The starting design was a 71-residue, three-helix minibinder modelled against a putative ribosomal RNA large subunit methyltransferase H from Archaea.

Target sequence: MAIVTCCSIYVMGRVVVHLHGRAKDASFRASISDYANRLSTSGVTLVEHRNQTEPDVYLKEIADKNPDHNVILLEENGEQLDSLQYAEKLKQWSLDRCDTHLVVGPPGGFGPSSDPHTSISLGMITLPHELAAVVLLEQLYRAWTINKGLPYHRR

Starting binder sequence: NEERIREEMREVLREMEKVEDEDIPKKYRVLFYAFRQLLRDILAGDLGMSKKMMEQLVEASRELMEEIRKQ

Here is the predicted structure of the unmutated complex.
């Protein structure tokens, strides 16, 4: 048997947020980094891919590198969750043996359809991709504070 | 200019602060709470703010409030 080193085999599952590219706008970058840093102890990590990657290549590379992991797309038509459901999902994902990959679409969306992957939706309003990234990270932080009993969501 | 956009942010936030939780349809609550918090943090100086970020957030927040009013 070959020696297998998989980051998630012996560790609780992580939540990996994938962005198609690094935000060009300095304020969006700062907001994304701020929420990612707030989430650093929760098992949520951020991966920023290259801006020029074709949409279908972007998704395929994530799926191919993570064949046994949960890959969930952020799409307008995906499953809508409220904040308590996000808090429950974050708990469930953290207890899974496998990592969960939340994939934010590139500027024009995923191009071809999202095919076999499940998807979640932030809501009924189409968001520019950079704003969608900030909102997703804010929602994950809100979910984490709900799980910790912190007062963030009240003020 | 930037001051006009900040005033627009204050205006939409003022409207959002008047909304009671039970008046927000469930399907809009994630976005409502996210936008309200981002507006609060930006106006308080707790988040970095560019004209692009402010414009996108104001536009999205106003669209959300219009959808809520339709309910």
């Amino acid at each position: 048997m070959a020696i297998v080193t998989c980051c998630s085999i012996y560790v609780m599952g992580r939540v990996v947020v994938h962005l198609h590219g690094r935000a060009k706008d300095a304020s969006f970058r700062a907001s994304i980094s701020d929420y990612a840093n707030r989430l650093s102890t929760s098992g949520v990590t951020l991966v920023e891919h290259r801006n020029q990657t074709e949409p279908d290549v972007y998704l395929k590379e994530i799926a191919d590198k993570n064949p046994d992991h949960n890959v969930i797309l952020l799409e307008e038509n995906g499953e809508q969750l409220d904040s308590l459901q996000y808090a429950e999902k974050l708990k469930q994902w953290s207890l899974d043996r496998c990592d969960t990959h939340l994939v934010v679409g590139p500027p024009g969306g995923f191009g071809p359809s999202s095919d076999p992957h499940t998807s979640i939706s932030l809501g009924m309003i189409t968001l520019p991709h950079e704003l969608a990234a900030v909102v997703l990270l804010e929602q994950l932080y809100r979910a984490w504070t709900i799980n910790k009993g912190l007062p963030y969501h009240r003020r | 200019n930037e001051e006009r956009i900040r005033e627009e942010m204050r205006e939409v936030l003022r409207e959002m602060e008047k909304v009671e939780d039970e008046d927000i349809p469930k399907k809009y609550r994630v976005l409502f709470y996210a936008f309200r918090q981002l507006l609060r943090d930006i106006l308080a100086g707790d988040l970095g703010m560019s004209k692009k970020m402010m414009e996108q957030l104001v536009e999205a927040s106003r669209e959300l409030m219009e959808e809520i009013r339709k309910q």

Helix 2 of the binder lay along the target, with Val30 against the target's Asp82, Tyr86 and Gln139, Leu31 against its Leu122, Gly123 and Ile125, and Ala34, Phe35 and Leu38 around its Val134 and Val135. The preceding loop reached the target's Gln80 and Met124, and the following loop its Asp25 and Ser27. Helix 3 rested on the target's Phe28, Ile125 and Pro128.

Every structure and outcome here came from prediction, not from an experiment. Each trial was compared with the template, the best design up to that point.

## Trial 1: Position 48

Gly48→Pro was predicted to bind better and entered the template. In the loop after helix 2, glycine had only grazed the target's Ser27 and Ser31. Proline packed on the target's Ala30, and the binder's Leu47 gained contact with the target's Asp34. Proline restricts the backbone, so it may have steadied the loop in a useful shape.

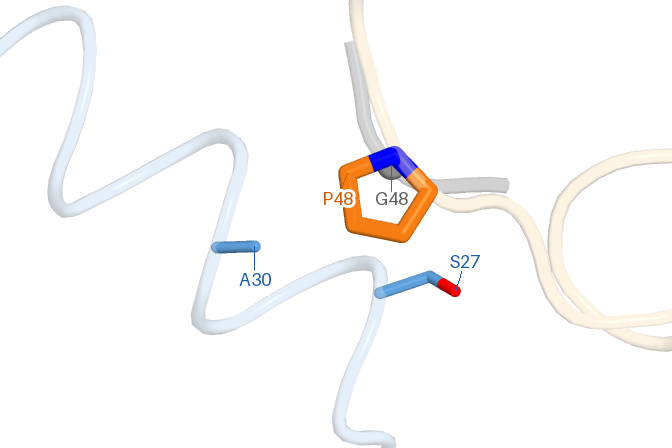
Gly48→Pro beside the target's Ser27 and Ala30, with the old side chain gray, the new one orange and target residues blue. Each close-up shows one of several predicted models, with close polar atoms joined by dashes; the description keeps to bonds found in a majority of the models.

## Trial 2: Position 50

Ser50→Phe came out behind in the prediction and was dropped. This loop serine had hydrogen-bonded to the target's Asp25 and, through its backbone, to Ser27. Phenylalanine lay against the target's Ala26, Ser27 and Ala30 but made neither bond. The added packing, and a new salt bridge elsewhere, apparently could not replace that polar anchor.

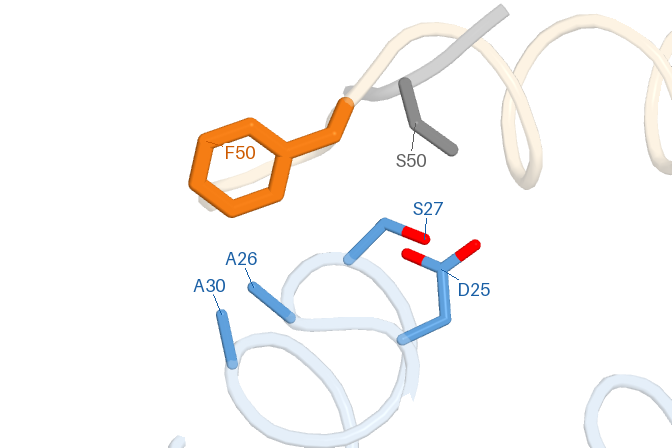
Ser50→Phe near the target's Asp25, Ala26, Ser27 and Ala30.

## Trial 3: Position 31

Leu31→Tyr made no clear difference to predicted binding, so leucine stayed. Tyrosine kept leucine's contacts, reached the target's Leu127 and Val135, and hydrogen-bonded to the Ile125 backbone. The binder's Lys27 and Leu47 lost contacts, however, perhaps cancelling the gain. This nonpolar patch seemed to have room for an aromatic ring without rewarding it.

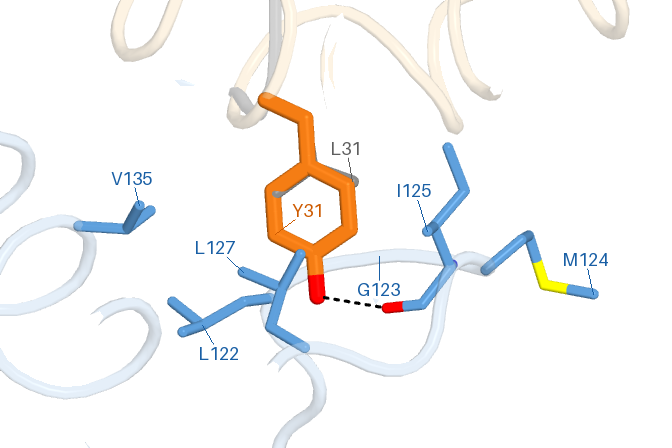
Leu31→Tyr among the target's Leu122, Gly123, Ile125, Leu127 and Val135.

## Trial 4: Positions 47 and 56

Leu47→Gln with Gln56→Arg was expected neither to help nor to hurt, and the template stood. The loop residue at 47 let go of the target's Asp34, while arginine in helix 3 packed on the target's Phe28 and Pro128 as glutamine had. The leucine contact was probably dispensable.

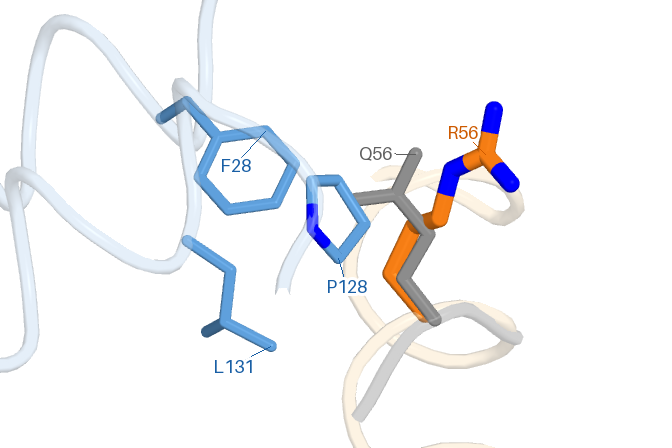
Gln56→Arg beside the target's Phe28, Pro128 and Leu131.

## Trial 5: Positions 26, 27, 30 and 33

Lys26→Arg, Lys27→Gln, Val30→Tyr and Tyr33→Gln were together predicted to bind far worse, and none was kept. The two loop edits lost a salt bridge to the target's Asp82 and a backbone hydrogen bond to its Gln80. Tyr30 touched more of the target than valine had, but the binder's Leu31 and Ala34 slipped off the target's Leu122 and Val135, and Gln33 gave up tyrosine's packing. The large ring may have displaced helix 2, though no edit could be blamed alone.

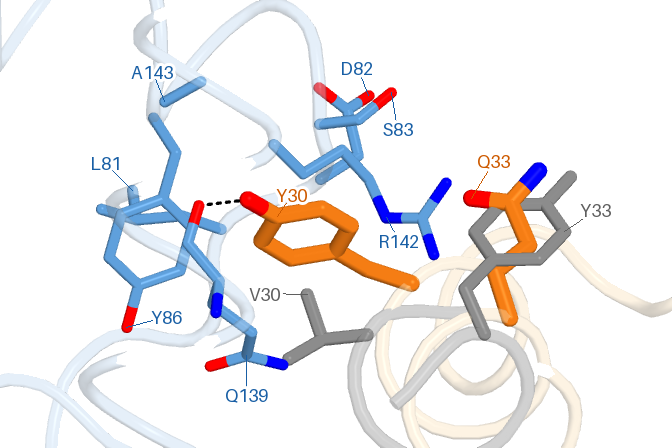
Val30→Tyr and Tyr33→Gln near the target's Asp82, Ser83, Tyr86, Gln139 and Arg142.

## Trial 6: Position 30

The calculation disfavored Val30→Pro, and valine remained. Proline still touched the target's Asp82 and made a backbone hydrogen bond to Gln139, but lost valine's packing on Tyr86 and Gln139. The binder's Ala34 also left the target's Val135. Valine's branched shape probably filled this spot better and helped seat the helix.

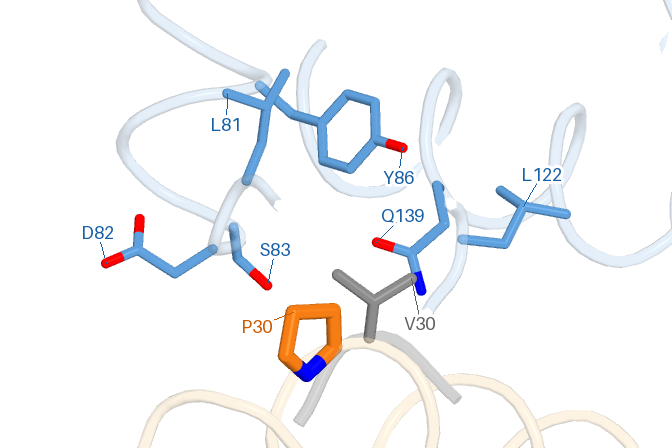
Val30→Pro near the target's Asp82, Tyr86 and Gln139.

## Trial 7: Positions 27 and 34

Lys27→Glu with Ala34→Glu was predicted to destabilize the complex severely and was discarded. Position 27 lost its backbone bond to the target's Gln80. Glu34 still packed on the target's Val135 but brought a negative charge close to Glu138. Repulsion was a plausible cause, although the two edits were not separated.

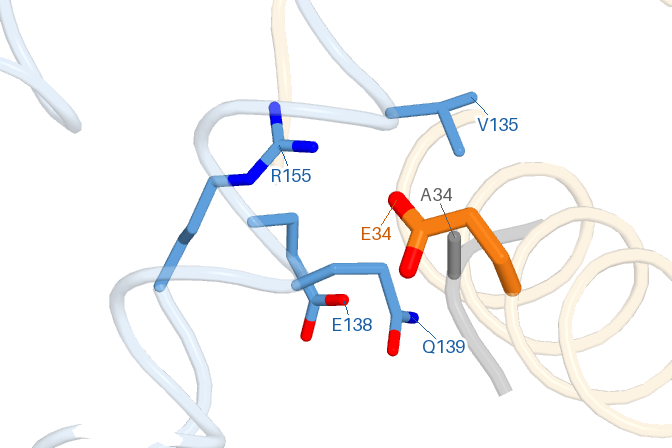
Ala34→Glu beside the target's Val135 and Glu138.

## Trial 8: Positions 26 and 60

Lys26→Leu with Ala60→Lys came out ahead in the prediction, and both joined the template. Leu26 gave up the salt bridge to the target's Asp82 but still packed against it. In helix 3, where alanine had hardly reached the target, Lys60 lay along its Pro128 and Leu131 and hydrogen-bonded to its Thr126 backbone.

The binder's Lys27 also traded its bond to the target's Gln80 for a backbone-to-backbone bond with Met124, while the binder's Tyr28 and Leu31 gained packing on the target's Ile125 and Leu127, respectively. Either edit could have produced this closer fit.

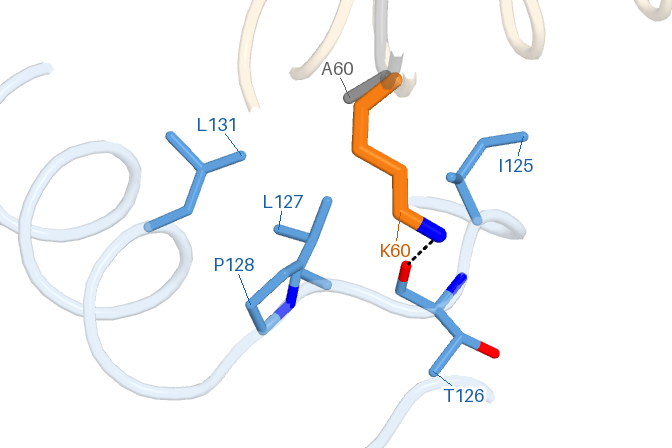
Ala60→Lys near the target's Thr126, Pro128 and Leu131.

## Trial 9: Position 34

Ala34→Ser came out level in the prediction and was not adopted. Alanine's packing on the target's Val135 gave way to a hydrogen bond with Glu138. A small hydroxyl can suit a neighboring carboxylate, but here the exchange appeared even.

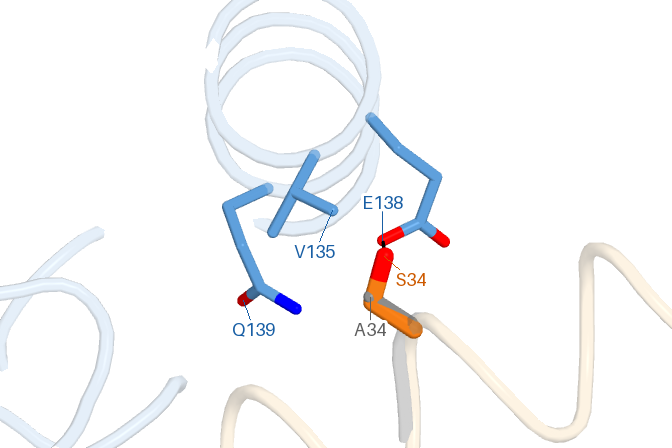
Ala34→Ser beside the target's Val135, Glu138 and Gln139.

## Trial 10: Positions 33, 34, 60 and 64

The calculation favored the combination of Tyr33→Asp, Ala34→Ser, Lys60→Ser and Leu64→Ala, which became the template. Asp33 lost tyrosine's contact with the target's His153 but hydrogen-bonded to Ser83 and packed on Arg142, keeping its backbone bond to that residue. An acid plausibly suited the arginine's positive charge. Ser34 now both touched the target's Val135 and bonded to Glu138.

Ser60 surrendered lysine's contacts, suggesting they were not essential, and position 64 only brushed the target's Ile125 before and after. Since Ala34→Ser alone had been neutral, the gain presumably needed at least one of the other edits.

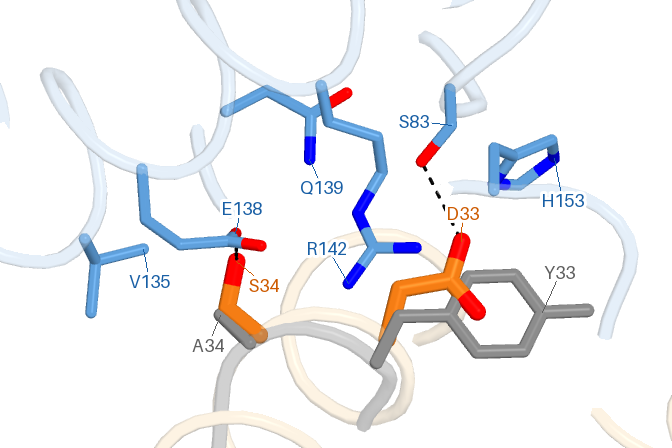
Tyr33→Asp and Ala34→Ser near the target's Ser83, Val135, Glu138 and Arg142.

## Trial 11: Positions 34 and 38

Ser34→Pro with Leu38→Gly was expected to hurt badly and was rejected. No reliable placement of the binder emerged, so the new contacts could not be read. The edits removed the hydroxyl that bonded to the target's Glu138 and the side chain that packed on its Tyr35 and Val134. Both proline and glycine also tend to disrupt helices, so helix 2 itself may have suffered.

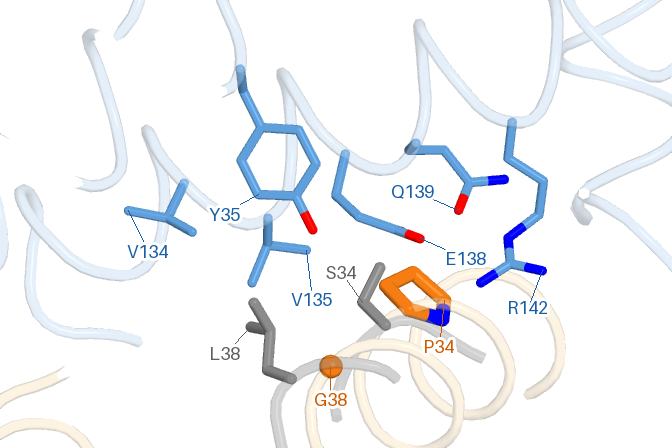
Ser34→Pro and Leu38→Gly with the target's Tyr35, Val134, Val135 and Glu138.

## Trial 12: Positions 30, 31, 48 and 53

Val30→Ser, Leu31→Gln, Pro48→Ser and Met53→Val came out far behind in the prediction, leaving the template unchanged. Ser30 and Gln31 made new hydrogen bonds to the target's backbone but lost packing on its Leu122 and Leu127, respectively. Val53 kept the target's Phe28 and lost Ser27, while position 48 remained marginal. Polar bonds seemed a poor substitute for nonpolar packing, though the four effects were mixed together.

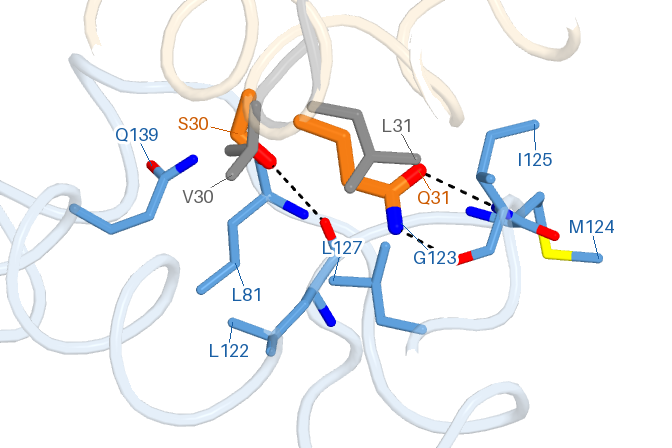
Leu31→Gln and Val30→Ser near the target's Leu81, Leu122, Met124, Ile125 and Gln139.

## Trial 13: Positions 3, 21, 31 and 67

Glu3→Ala, Asp21→Pro, Leu31→Asp and Glu67→Lys were predicted to bind much worse as a set, and were dropped. Positions 3 and 21 lay outside the interface, and Lys67 gained contact with the target's Ile125. Asp31 bonded to the target's backbone but lost Leu122 and Leu127, and the binder's Leu26 came away too. A charge in the nonpolar patch was the likeliest cause, though it was not isolated.

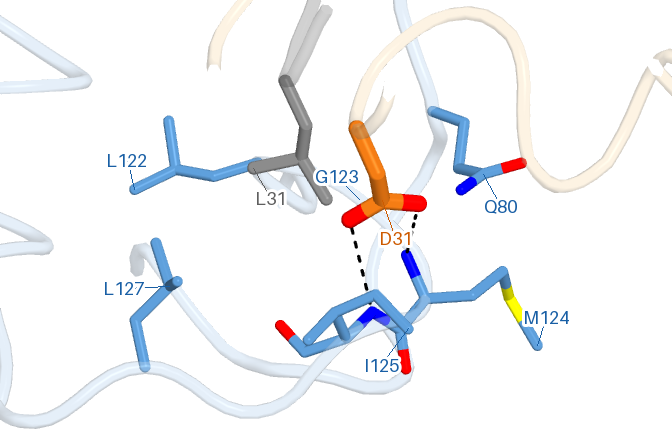
Leu31→Asp among the target's Leu122, Gly123, Met124, Ile125 and Leu127.

## Trial 14: Position 63

Predicted binding was about the same with Glu63→Gln, so glutamate stayed. From helix 3, both side chains packed on the target's Ile125. They are close in size and shape, and the charge seemed to matter little.

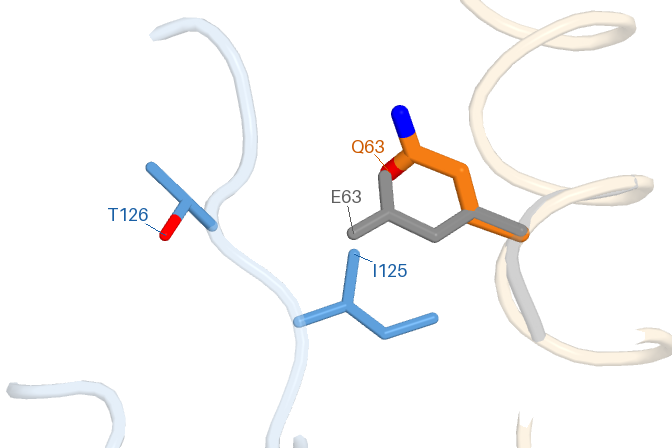
Glu63→Gln beside the target's Ile125 and Thr126.

## Trial 15: Position 28

Tyr28→Lys was strongly disfavored by the calculation and was not kept. Tyrosine had packed on the target's Met124 and Ile125, whereas lysine found no lasting contact. The binder's Lys27 also lost its backbone bond to the target's Met124, and Leu26 left the target's Gln80 and Leu81. The ring probably held this whole loop against the target.

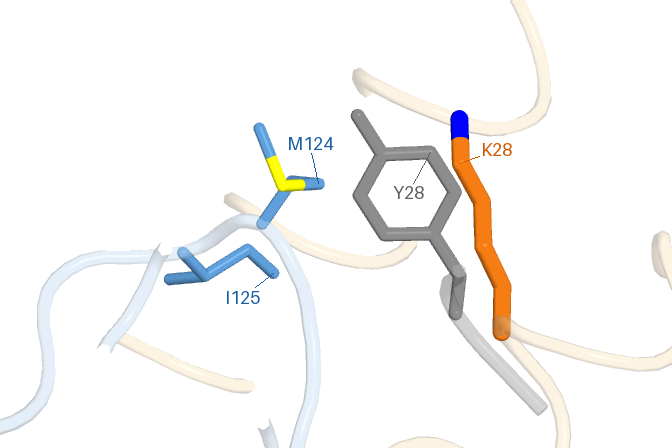
Tyr28→Lys beside the target's Met124 and Ile125.

## Trial 16: Positions 29, 31, 34 and 50

Arg29→Lys, Leu31→Tyr, Ser34→His and Ser50→Val were predicted to destabilize the complex greatly, and the template was retained. The binder's position was too uncertain to assign new contacts. The old residues had supplied a salt bridge to the target's Asp82, packing around Ile125, and hydrogen bonds to Glu138, Asp25 and Ser27. Tyr31 had been tolerated in an earlier template, so crowding at 34 or the lost hydroxyl at 50 seemed likelier causes.

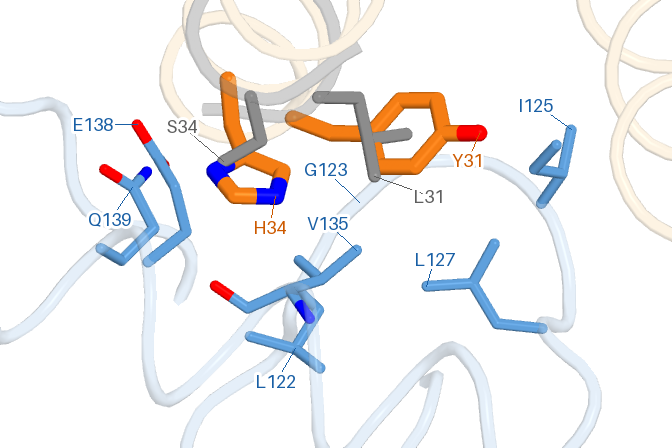
Leu31→Tyr and Ser34→His with the target's Leu122, Ile125, Leu127, Val135 and Glu138.

## Trial 17: Positions 37 and 47

The calculation was indifferent to Gln37→Met with Leu47→Val, and neither was carried forward. In helix 2, methionine kept glutamine's contact with the target's Tyr152 and added Arg155. Valine lost the faint contacts leucine had made. Both positions appeared permissive.

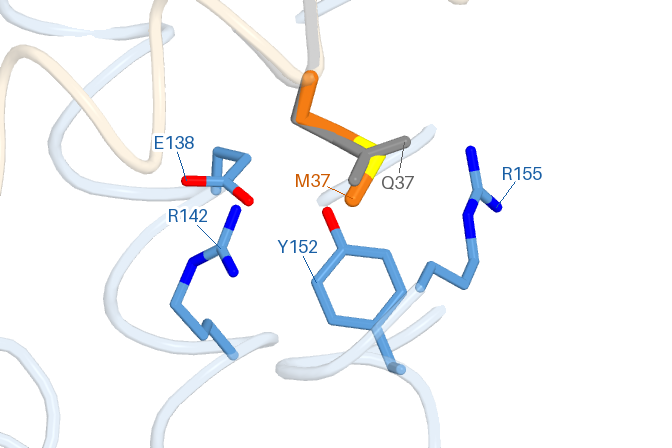
Gln37→Met near the target's Tyr152 and Arg155.

## Trial 18: Position 31

Leu31→Lys was expected to hurt greatly, and leucine was retained. Lysine packed on the same target residues, Leu122, Gly123, Ile125 and Leu127, and even added hydrogen bonds to the target's backbone. Those contacts alone did not explain the loss. Burying a charge without an opposite charge to pair with probably did, which would also fit the result with aspartate and the tolerance of uncharged tyrosine.

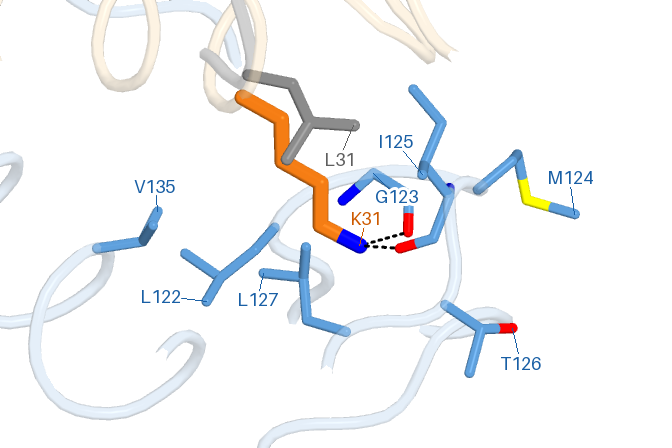
Leu31→Lys among the target's Leu122, Gly123, Ile125 and Leu127.

## The resulting design and its interface

The best design was the template from trial 10, predicted to bind far better than the start, with a confidently modelled interface. It carried Lys26→Leu, Tyr33→Asp, Ala34→Ser, Gly48→Pro, Ala60→Ser and Leu64→Ala.

Final binder sequence: NEERIREEMREVLREMEKVEDEDIPLKYRVLFDSFRQLLRDILAGDLPMSKKMMEQLVESSREAMEEIRKQ

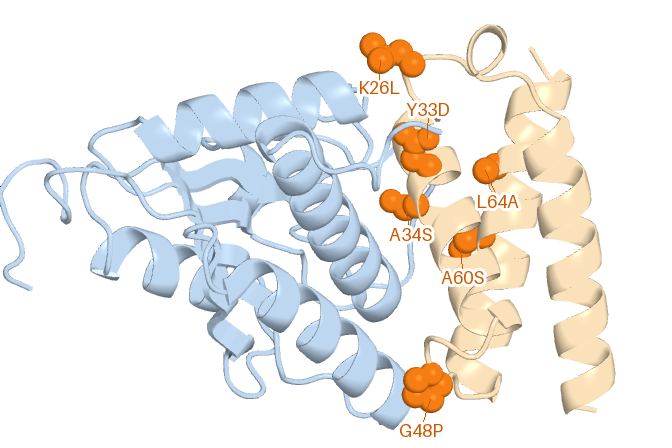
The whole final complex, with the target pale blue, the binder pale orange and side chains that differ from the start as orange spheres.

The predictions favored a nonpolar center, with the binder's Tyr28 and Leu31 covering the target's stretch from Leu122 to Leu127 and a compact, branched Val30 against the target's Tyr86. The binder's Phe35, Leu38 and Met53 extended this packing, although none was tested alone. Around the center, the predictions favored small polar side chains with partners: the binder's Ser50 at the target's Asp25 and, as part of a combination, Asp33 at Ser83 and Arg142 and Ser34 at Glu138. Proline suited the binder's loop at 48, while positions 37, 47, 56 and 63 tolerated the substitutions tried.

The calculation disfavored lysine at binder position 28 or 31, proline at 30 and phenylalanine at 50. Less certainly, because the edits came in groups, it disfavored small or acidic polar replacements in the center, an acidic or bulky side chain at 34, and helix-breaking residues in the middle of helix 2.